The target is the DUF7660 domain-containing protein from Ornithobacterium rhinotracheale.

Target sequence: MKTDNIYEFAKKVTSKQDFIQFLTFLIDDYKNKNDWVNDTIDLFLDGMMGYIQDSLTDEISWKNLTEIFLAAKVYE

Starting antibody Fv: VH: EVQLVESGGGLVKPGGSLRLSCAASGYSLDKRHVHWVRQAPGKGLEWIGYIFALLGSAHYNEKFKTRFTISVDKAKNSAYLQMNSLRAEDTAVYYCTRALGYTSAFGYWGQGTLVTVSS VL: DIQMTQSPSSLSASVGDRVTITCRASEDISDWLAWYQQKPGKVPKLLIYDADSLQTGVPSRFSGTGSGTDYTLTISSLQPEDVATYFCQQGYSLPYTFGQGTKLEIK

Computed backbone of the complex, before any changes:
Amino acid sequence: MKTDNIYEFAKKVTSKQDFIQFLTFLIDDYKNKNDWVNDTIDLFLDGMMGYIQDSLTDEISWKNLTEIFLAAKVYE
Amino acid sequence: EVQLVESGGGLVKPGGSLRLSCAASGYSLDKRHVHWVRQAPGKGLEWIGYIFALLGSAHYNEKFKTRFTISVDKAKNSAYLQMNSLRAEDTAVYYCTRALGYTSAFGYWGQGTLVTVSS
Amino acid sequence: DIQMTQSPSSLSASVGDRVTITCRASEDISDWLAWYQQKPGKVPKLLIYDADSLQTGVPSRFSGTGSGTDYTLTISSLQPEDVATYFCQQGYSLPYTFGQGTKLEIK
């Protein structure tokens, strides 16, 4: 499956298989894009923590996990 | 420097609609939640909800969920509060806000915009 | 929803007095507590975050204490410019909620 917009794909994630495909796209996004603000593992984890603290995260779903990972790219 | 500027307030009749704007500068809305908070005259503060522009995801205080919609225009770095079916009790100053760091405490406030709902 | 109850609703004090304002949460909020000052005709201003951390530019006569469900804002020596309404706010869970406010006046 091919996507030019990882954010549009993320809206459709509901299953384990969707999330695995999302991770494939996220890996390519990291390798090929210049819009990563949090581009080291420590910055990414810090952004992840900040987003979770600011959001409603009472339950974990494949969709919520996708949103956390996308936010972690840029959340400051 | 981070700045938030609200606009679009005014007088509206009960049952009417109004859209408020929050123009952000000094940072990208893609990087942080932006919140709406209101204050009725002489009263306390009430959290309405937030939007995270990157994902286009909004969350609402249940009290407002059916009548108010938060949206964003990334190109203008602006958030909006669409208010429908307005009532007299919706008369308030409306603020957009942003948290200080990861504290869940609102360190950045706009000047507010007054909405008056009156016959 | 977590209810925030402030005490007192209003008070009058003299310049130089020690003033305390309390805030009680309906459940444990783990120090996710902020205090705001709102002077007449002005927007709210953050004073204290994380229960006891002083925001940059806030005078050191302001301090916060407390834990669990019970929190206190203290003004060690009241000044004329401290006339305002003070609000607490929990940031522990959504919806974020505010106390009803405490109006502080000078005698």

All structures and binding outcomes here are computed predictions, untested by experiment.

The first variant is H:R32Q+H:F52L+H:L55I (H: and L: mark the binder's heavy and light chains, each numbered sequentially; target residues have no prefix). These edits are predicted to hurt binding badly. In the starting design, H:R32 forms a salt bridge with D54, H:F52 rests against Y51, A71 and Y75, and H:L55 against Y51, E67 and L70. The variant cannot be placed reliably on the target, so its contacts are unknown. Losing a charge and an aromatic ring together may remove too much support.

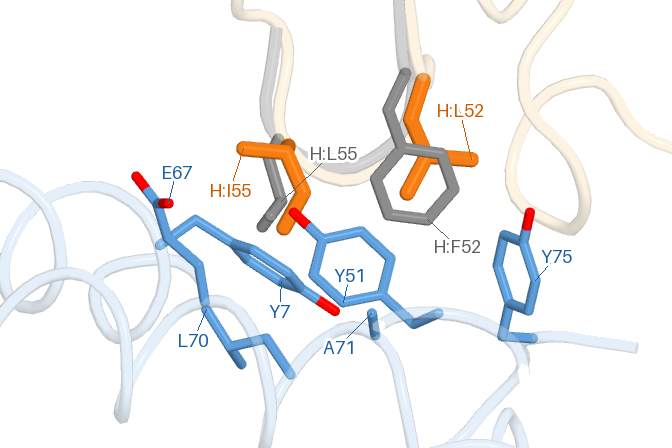
H:L55I and H:F52L near Y51, L70 and Y75, with old side chains gray, new ones orange and target residues blue. In every panel, a dashed line is a polar contact in that particular model; a bond that most other predictions lack is treated as absent in the text.

The H:Y50F+H:S104P+L:L94H variant is predicted to bind less strongly than the start, which remains the working design. No trustworthy pose emerges, but phenylalanine lacks the hydroxyl with which H:Y50 can bond to the L56 backbone. Histidine may also suit L56 less well than L:L94 does, and proline could distort CDR-H3.

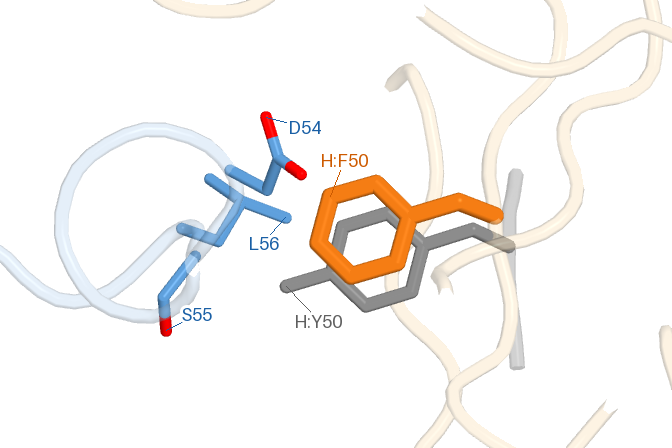
H:Y50F beside D54, S55 and L56.

With H:D30N+H:K31P+H:L54D, the modelled complex is likely far looser than with the working design, and its geometry is uncertain. H:K31 holds E76 through a salt bridge and a backbone hydrogen bond, whereas proline has neither a charge nor an amide hydrogen. Aspartate, meanwhile, puts a charge where H:L54 meets Y7 and V74. Either could be costly.

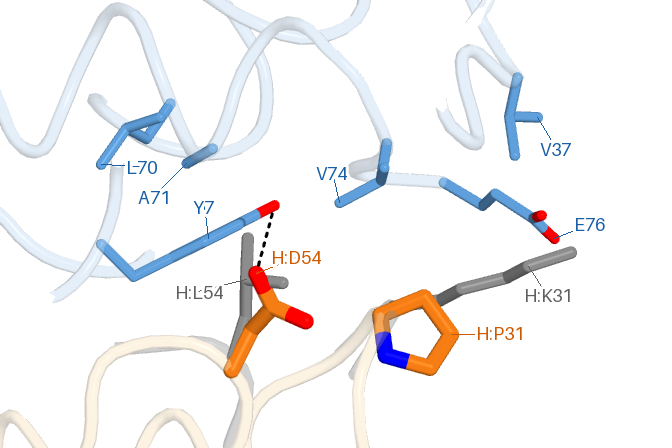
H:K31P and H:L54D with Y7, V74 and E76.

The computed binding call for H:D30N+H:K31R+L:L94Y is a gain. H:R31 keeps the backbone bond to E76 and, although the salt bridge goes, reaches V37 and V74 and bonds to the V74 backbone. Where leucine met only L56, L:Y94 also covers D54 and S55 and bonds to the D54 backbone. H:N30, like the aspartate before it, only grazes V74, so the two larger side chains seem the likelier contributors. This becomes the working design.

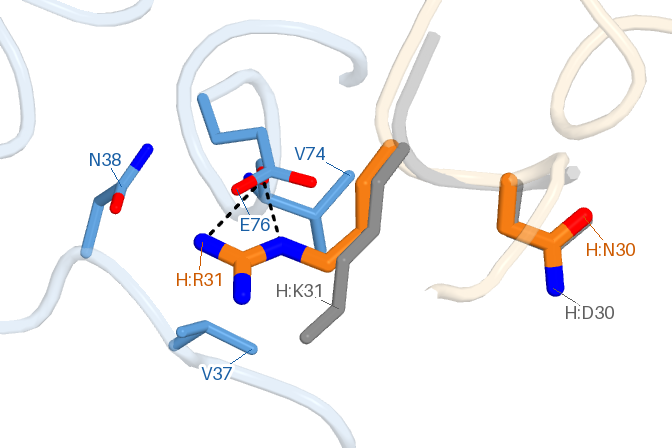
H:K31R and H:D30N near V37, V74 and E76.

Adding H:Y50T+H:F52R+H:L54W is expected to make binding much weaker. With no dependable pose, we can reason only from the old contacts. Threonine is probably too short to reach L56 as H:Y50 does, arginine brings a charge into the largely nonpolar site of H:F52, and tryptophan may crowd Y7.

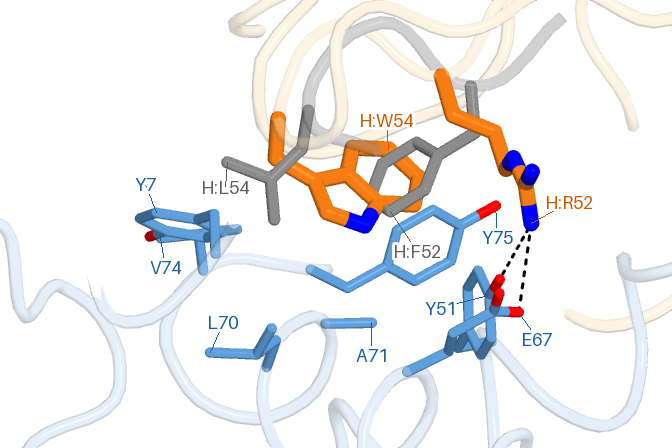
H:L54W and H:F52R among Y7, Y51, A71 and Y75.

The H:L55F+H:Y102F+L:Y94F variant is predicted to show weaker binding than the working design. H:F55 adds a contact with A71, but the other edits each remove a hydroxyl. H:F102 loses the bonds to the D46 and E76 backbones and the packing against G50, Y75 and E76, though its own backbone now bonds to Q53. L:F94 loses the bond to D54 and the contact with S55. These losses plausibly outweigh the additions.

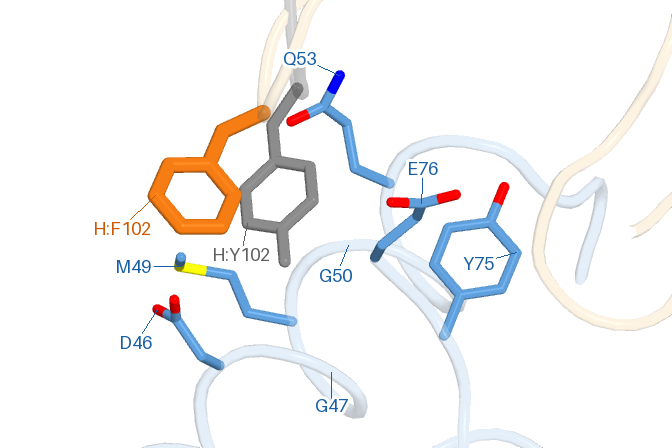
H:Y102F with D46, M49, Q53 and E76.

When H:Y50L+L:Y94R+L:Y96F is modelled, binding suffers severely, and no convincing bound arrangement appears. L:Y96 has no steady contact to lose, but H:Y50 and L:Y94 both lie against L56 and bond to the backbone of the D54 to L56 stretch. Replacing both tyrosines probably releases that segment.

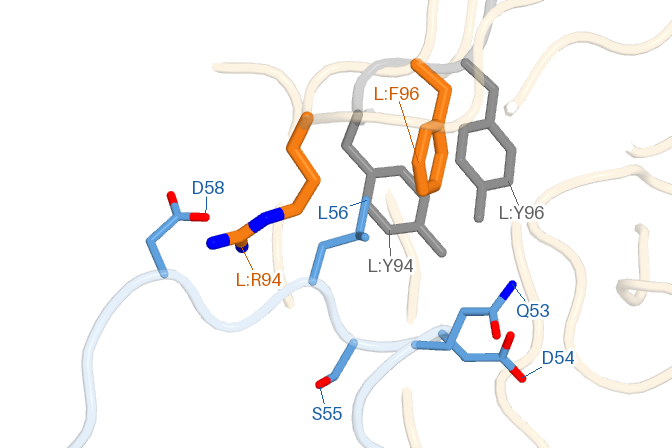
L:Y94R and L:Y96F near D54, S55 and L56.

The H:H33L variant is predicted to bind more strongly, and the edit is kept. Histidine makes hydrogen bonds to S55, Y75 and the D54 backbone. Leucine gives up all of them, along with contact with Y51, and simply sits against D54 and Y75. Nearby, H:R31 gains a salt bridge with E76 and H:L54 meets V74, while H:R32 leaves Y75. A buried polar group must repay the cost of shedding water, and perhaps the histidine's bonds do not.

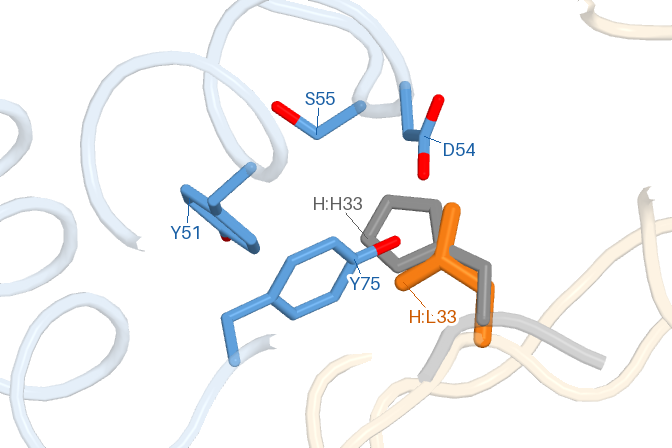
H:H33L among Y51, D54, S55 and Y75.

The modelled complex bearing H:L54F is likely about as tight as that of the working design, which stays unchanged. Phenylalanine touches Y7 and V74 just as leucine does, while H:R31 trades packing against V74 for a hydrogen bond to N38. This patch appears to accept either hydrophobic side chain.

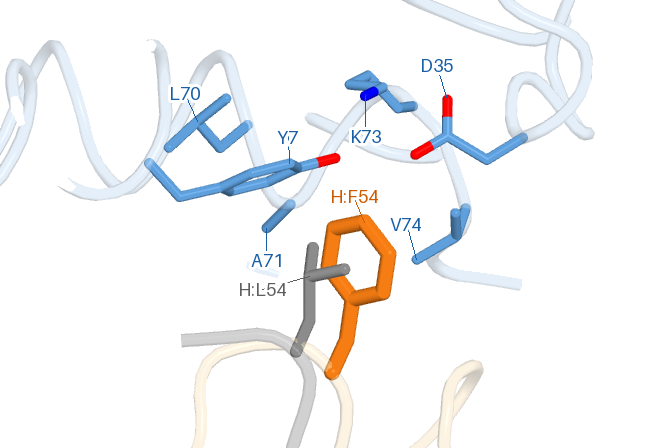
H:L54F beside Y7 and V74.

For H:R31K+H:L100E+L:Y94L, the predicted result is a loss of binding. Of the arginine's many contacts, H:K31 retains only the E76 salt bridge. L:L94 loses the bond to the D54 backbone, and H:Y50 and H:H59 both come away from L56. Neither H:L100 nor H:E100 touches the target steadily, so the two reversions offer the simpler explanation, though the added charge could also matter.

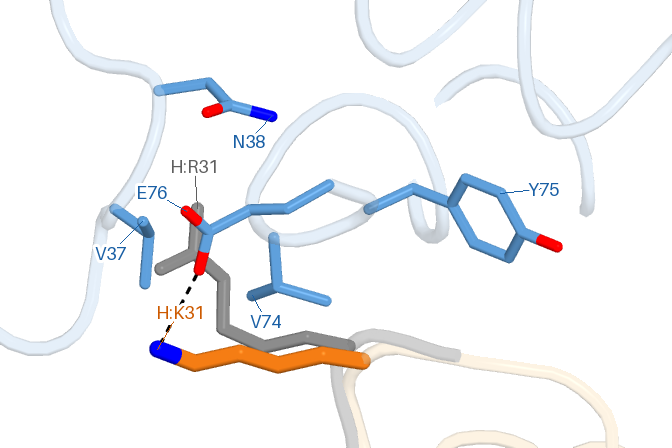
H:R31K with V37, V74 and E76.

Introducing H:R31D+H:L33A+H:Y102L should, by prediction, make binding far weaker, and the binder finds no reliable placement. Aspartate would face the like-charged E76, alanine would leave space where H:L33 meets D54 and Y75, and leucine cannot make the side-chain hydrogen bonds of H:Y102. Any of these could contribute.

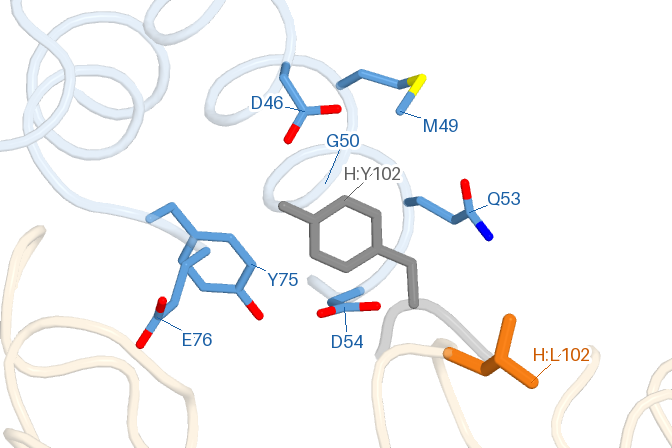
H:Y102L, laid onto the earlier design's pose, near D46, M49, Y75 and E76.

The H:L33N+H:Y102Q+L:Y96R variant is expected to show weaker binding than the working design. Hydrogen bonds are plentiful: H:N33 bonds to D54 and Y75, and H:Q102 to D46, G50 and Q53. However, the tyrosine's packing against M49, G50, Y75 and E76 disappears, as does the leucine's against Y75. The E76 salt bridge passes from H:R31 to H:R98, and L:R96 only skims the target. Polar contacts seem a poor substitute for the lost packing.

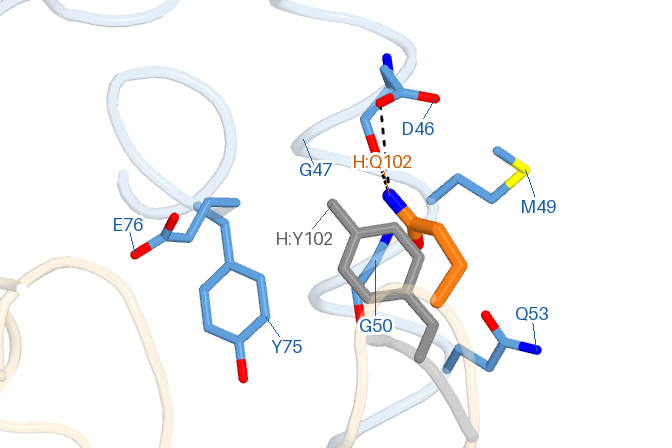
H:Y102Q near D46, M49, G50 and Q53.

Evaluated computationally, H:S57T+H:G101R+L:Y96R helps binding, and all three edits join the working design. Where glycine merely brushed D54, H:R101 forms a salt bridge with D46, lies against E76 and bonds to its backbone. Neighbouring H:Y102 gains packing with D46 while giving up G50, Y75 and its bond to the E76 backbone. H:T57 and L:R96 hardly reach the target, so a positive charge between two acidic residues is the likeliest explanation, although it is not tested alone.

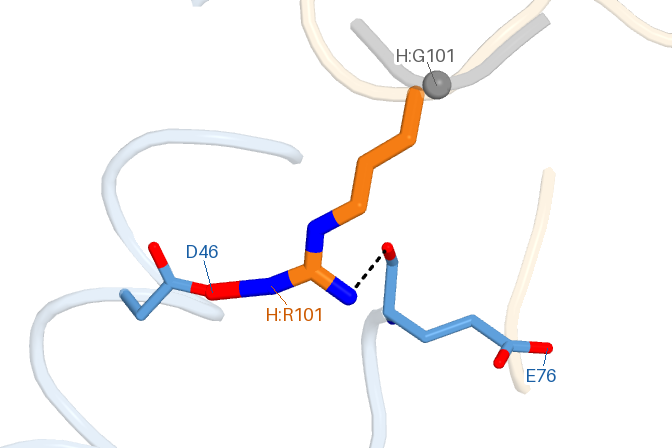
H:G101R with D46 and E76.

The H:N30D+H:R31K+L:Y94L variant is predicted to bind much less strongly. It restores three starting residues, exactly undoing the earlier gain at these positions. H:K31 forms a salt bridge with E76 but loses V74, L:L94 loses the bond to the D54 backbone, and packing lapses between H:Y50 and L56 and between H:L55 and Y7. The salt bridge apparently cannot make up for the broader reach of arginine and tyrosine.

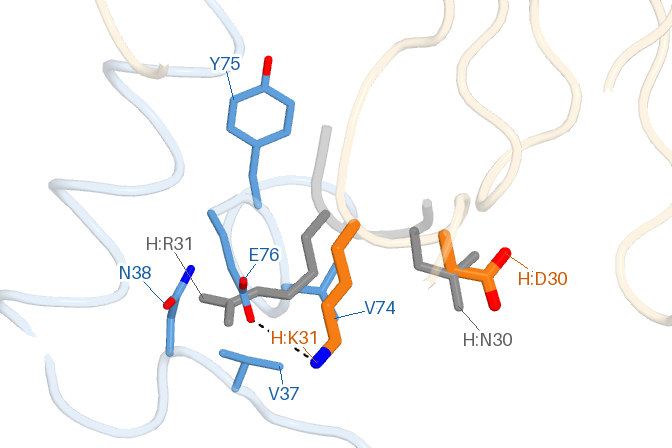
H:R31K and H:N30D beside V37, V74 and E76.

The complex carrying H:R31T+H:F52Y+H:L54R is computed to be far looser than with the working design. H:T31 keeps the backbone bond and packing with E76 but no longer reaches V37 or V74. H:Y52 retains the phenylalanine's partners, and H:R54 even adds a hydrogen bond to Y7 and a salt bridge with D35. The contacts alone hardly explain so large a drop; burying new polar groups in a hydrophobic region may add a penalty.

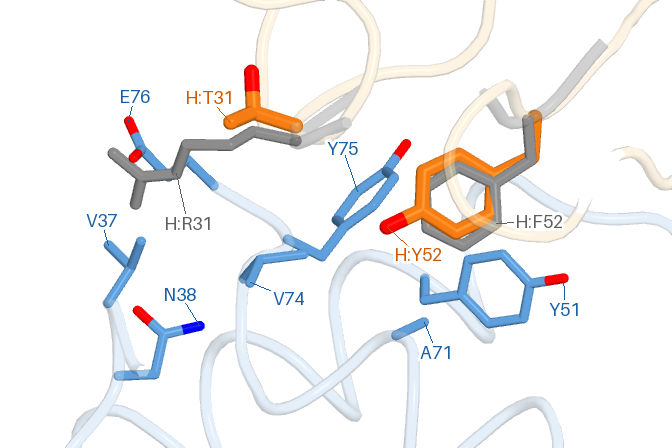
H:R31T and H:F52Y with V37, Y51, V74, Y75 and E76.

The predicted verdict on H:L54F+H:A99Y+H:S104V is a gain in binding, and the edits are carried forward. Two positions without steady contacts now have them: H:Y99 lies against D54, and H:V104 against Q53. H:F54 adds V74 to its contact with Y7, H:R31 again exchanges V74 packing for a bond to N38, and H:Y102 loses its bond to Q53. Since H:L54F alone was neutral in an earlier background, the two CDR-H3 edits probably supply the benefit by filling unused space.

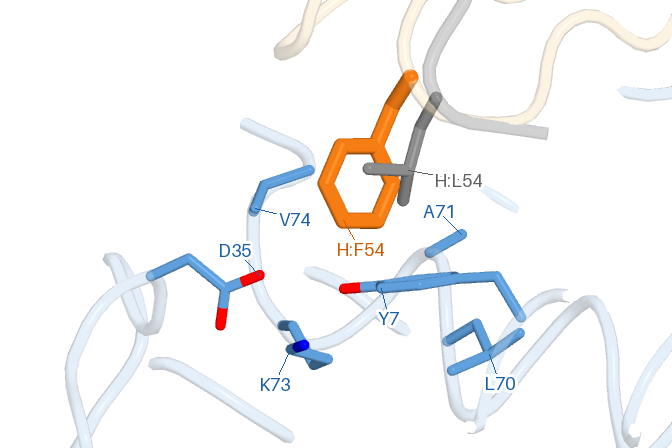
H:L54F near Y7, L70 and V74.

This working design is the best overall, with predicted binding far better than the start. It carries H:D30N+H:K31R+H:H33L+H:L54F+H:S57T+H:A99Y+H:G101R+H:S104V on the heavy chain and L:L94Y+L:Y96R on the light chain.

Final design: VH: EVQLVESGGGLVKPGGSLRLSCAASGYSLNRRLVHWVRQAPGKGLEWIGYIFAFLGTAHYNEKFKTRFTISVDKAKNSAYLQMNSLRAEDTAVYYCTRYLRYTVAFGYWGQGTLVTVSS VL: DIQMTQSPSSLSASVGDRVTITCRASEDISDWLAWYQQKPGKVPKLLIYDADSLQTGVPSRFSGTGSGTDYTLTISSLQPEDVATYFCQQGYSYPRTFGQGTKLEIK

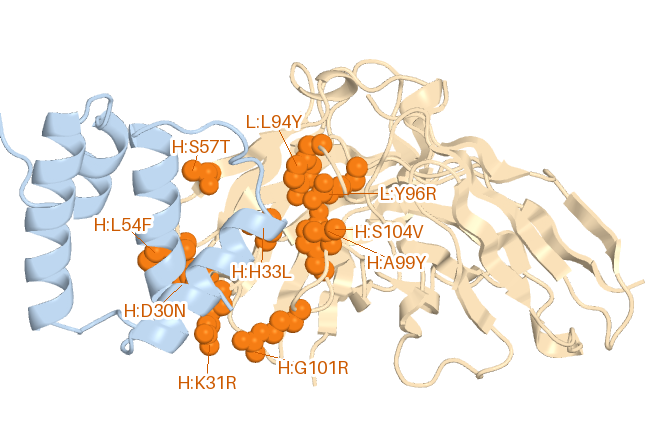
The whole final complex, with the target pale blue, the binder pale orange and side chains that differ from the start as orange spheres.

Against this target, the predictions favor arginines facing its acidic residues: H:R31 at E76, H:R32 at D54, and H:R101 at D46 and E76. They favor hydrophobic side chains over the surface formed by Y7, Y51, L70, A71, V74 and Y75, supplied by H:L33, H:F52, H:L55 and either leucine or phenylalanine at H:54. Tyrosine suits the places that offer both packing and a hydrogen bond, with H:Y50 and L:Y94 along D54 to L56, and H:Y102 at D46 and M49. Added bulk at H:99 and H:104 appears useful beside D54 and Q53.

The predictions disfavor variants that shorten H:R31, replace those three tyrosines, or put charges at H:52 or H:54. Most of these preferences are inferred from edits made in groups. The one isolated gain, H:H33L, suggests that a well-fitting nonpolar side chain can be worth more here than several hydrogen bonds.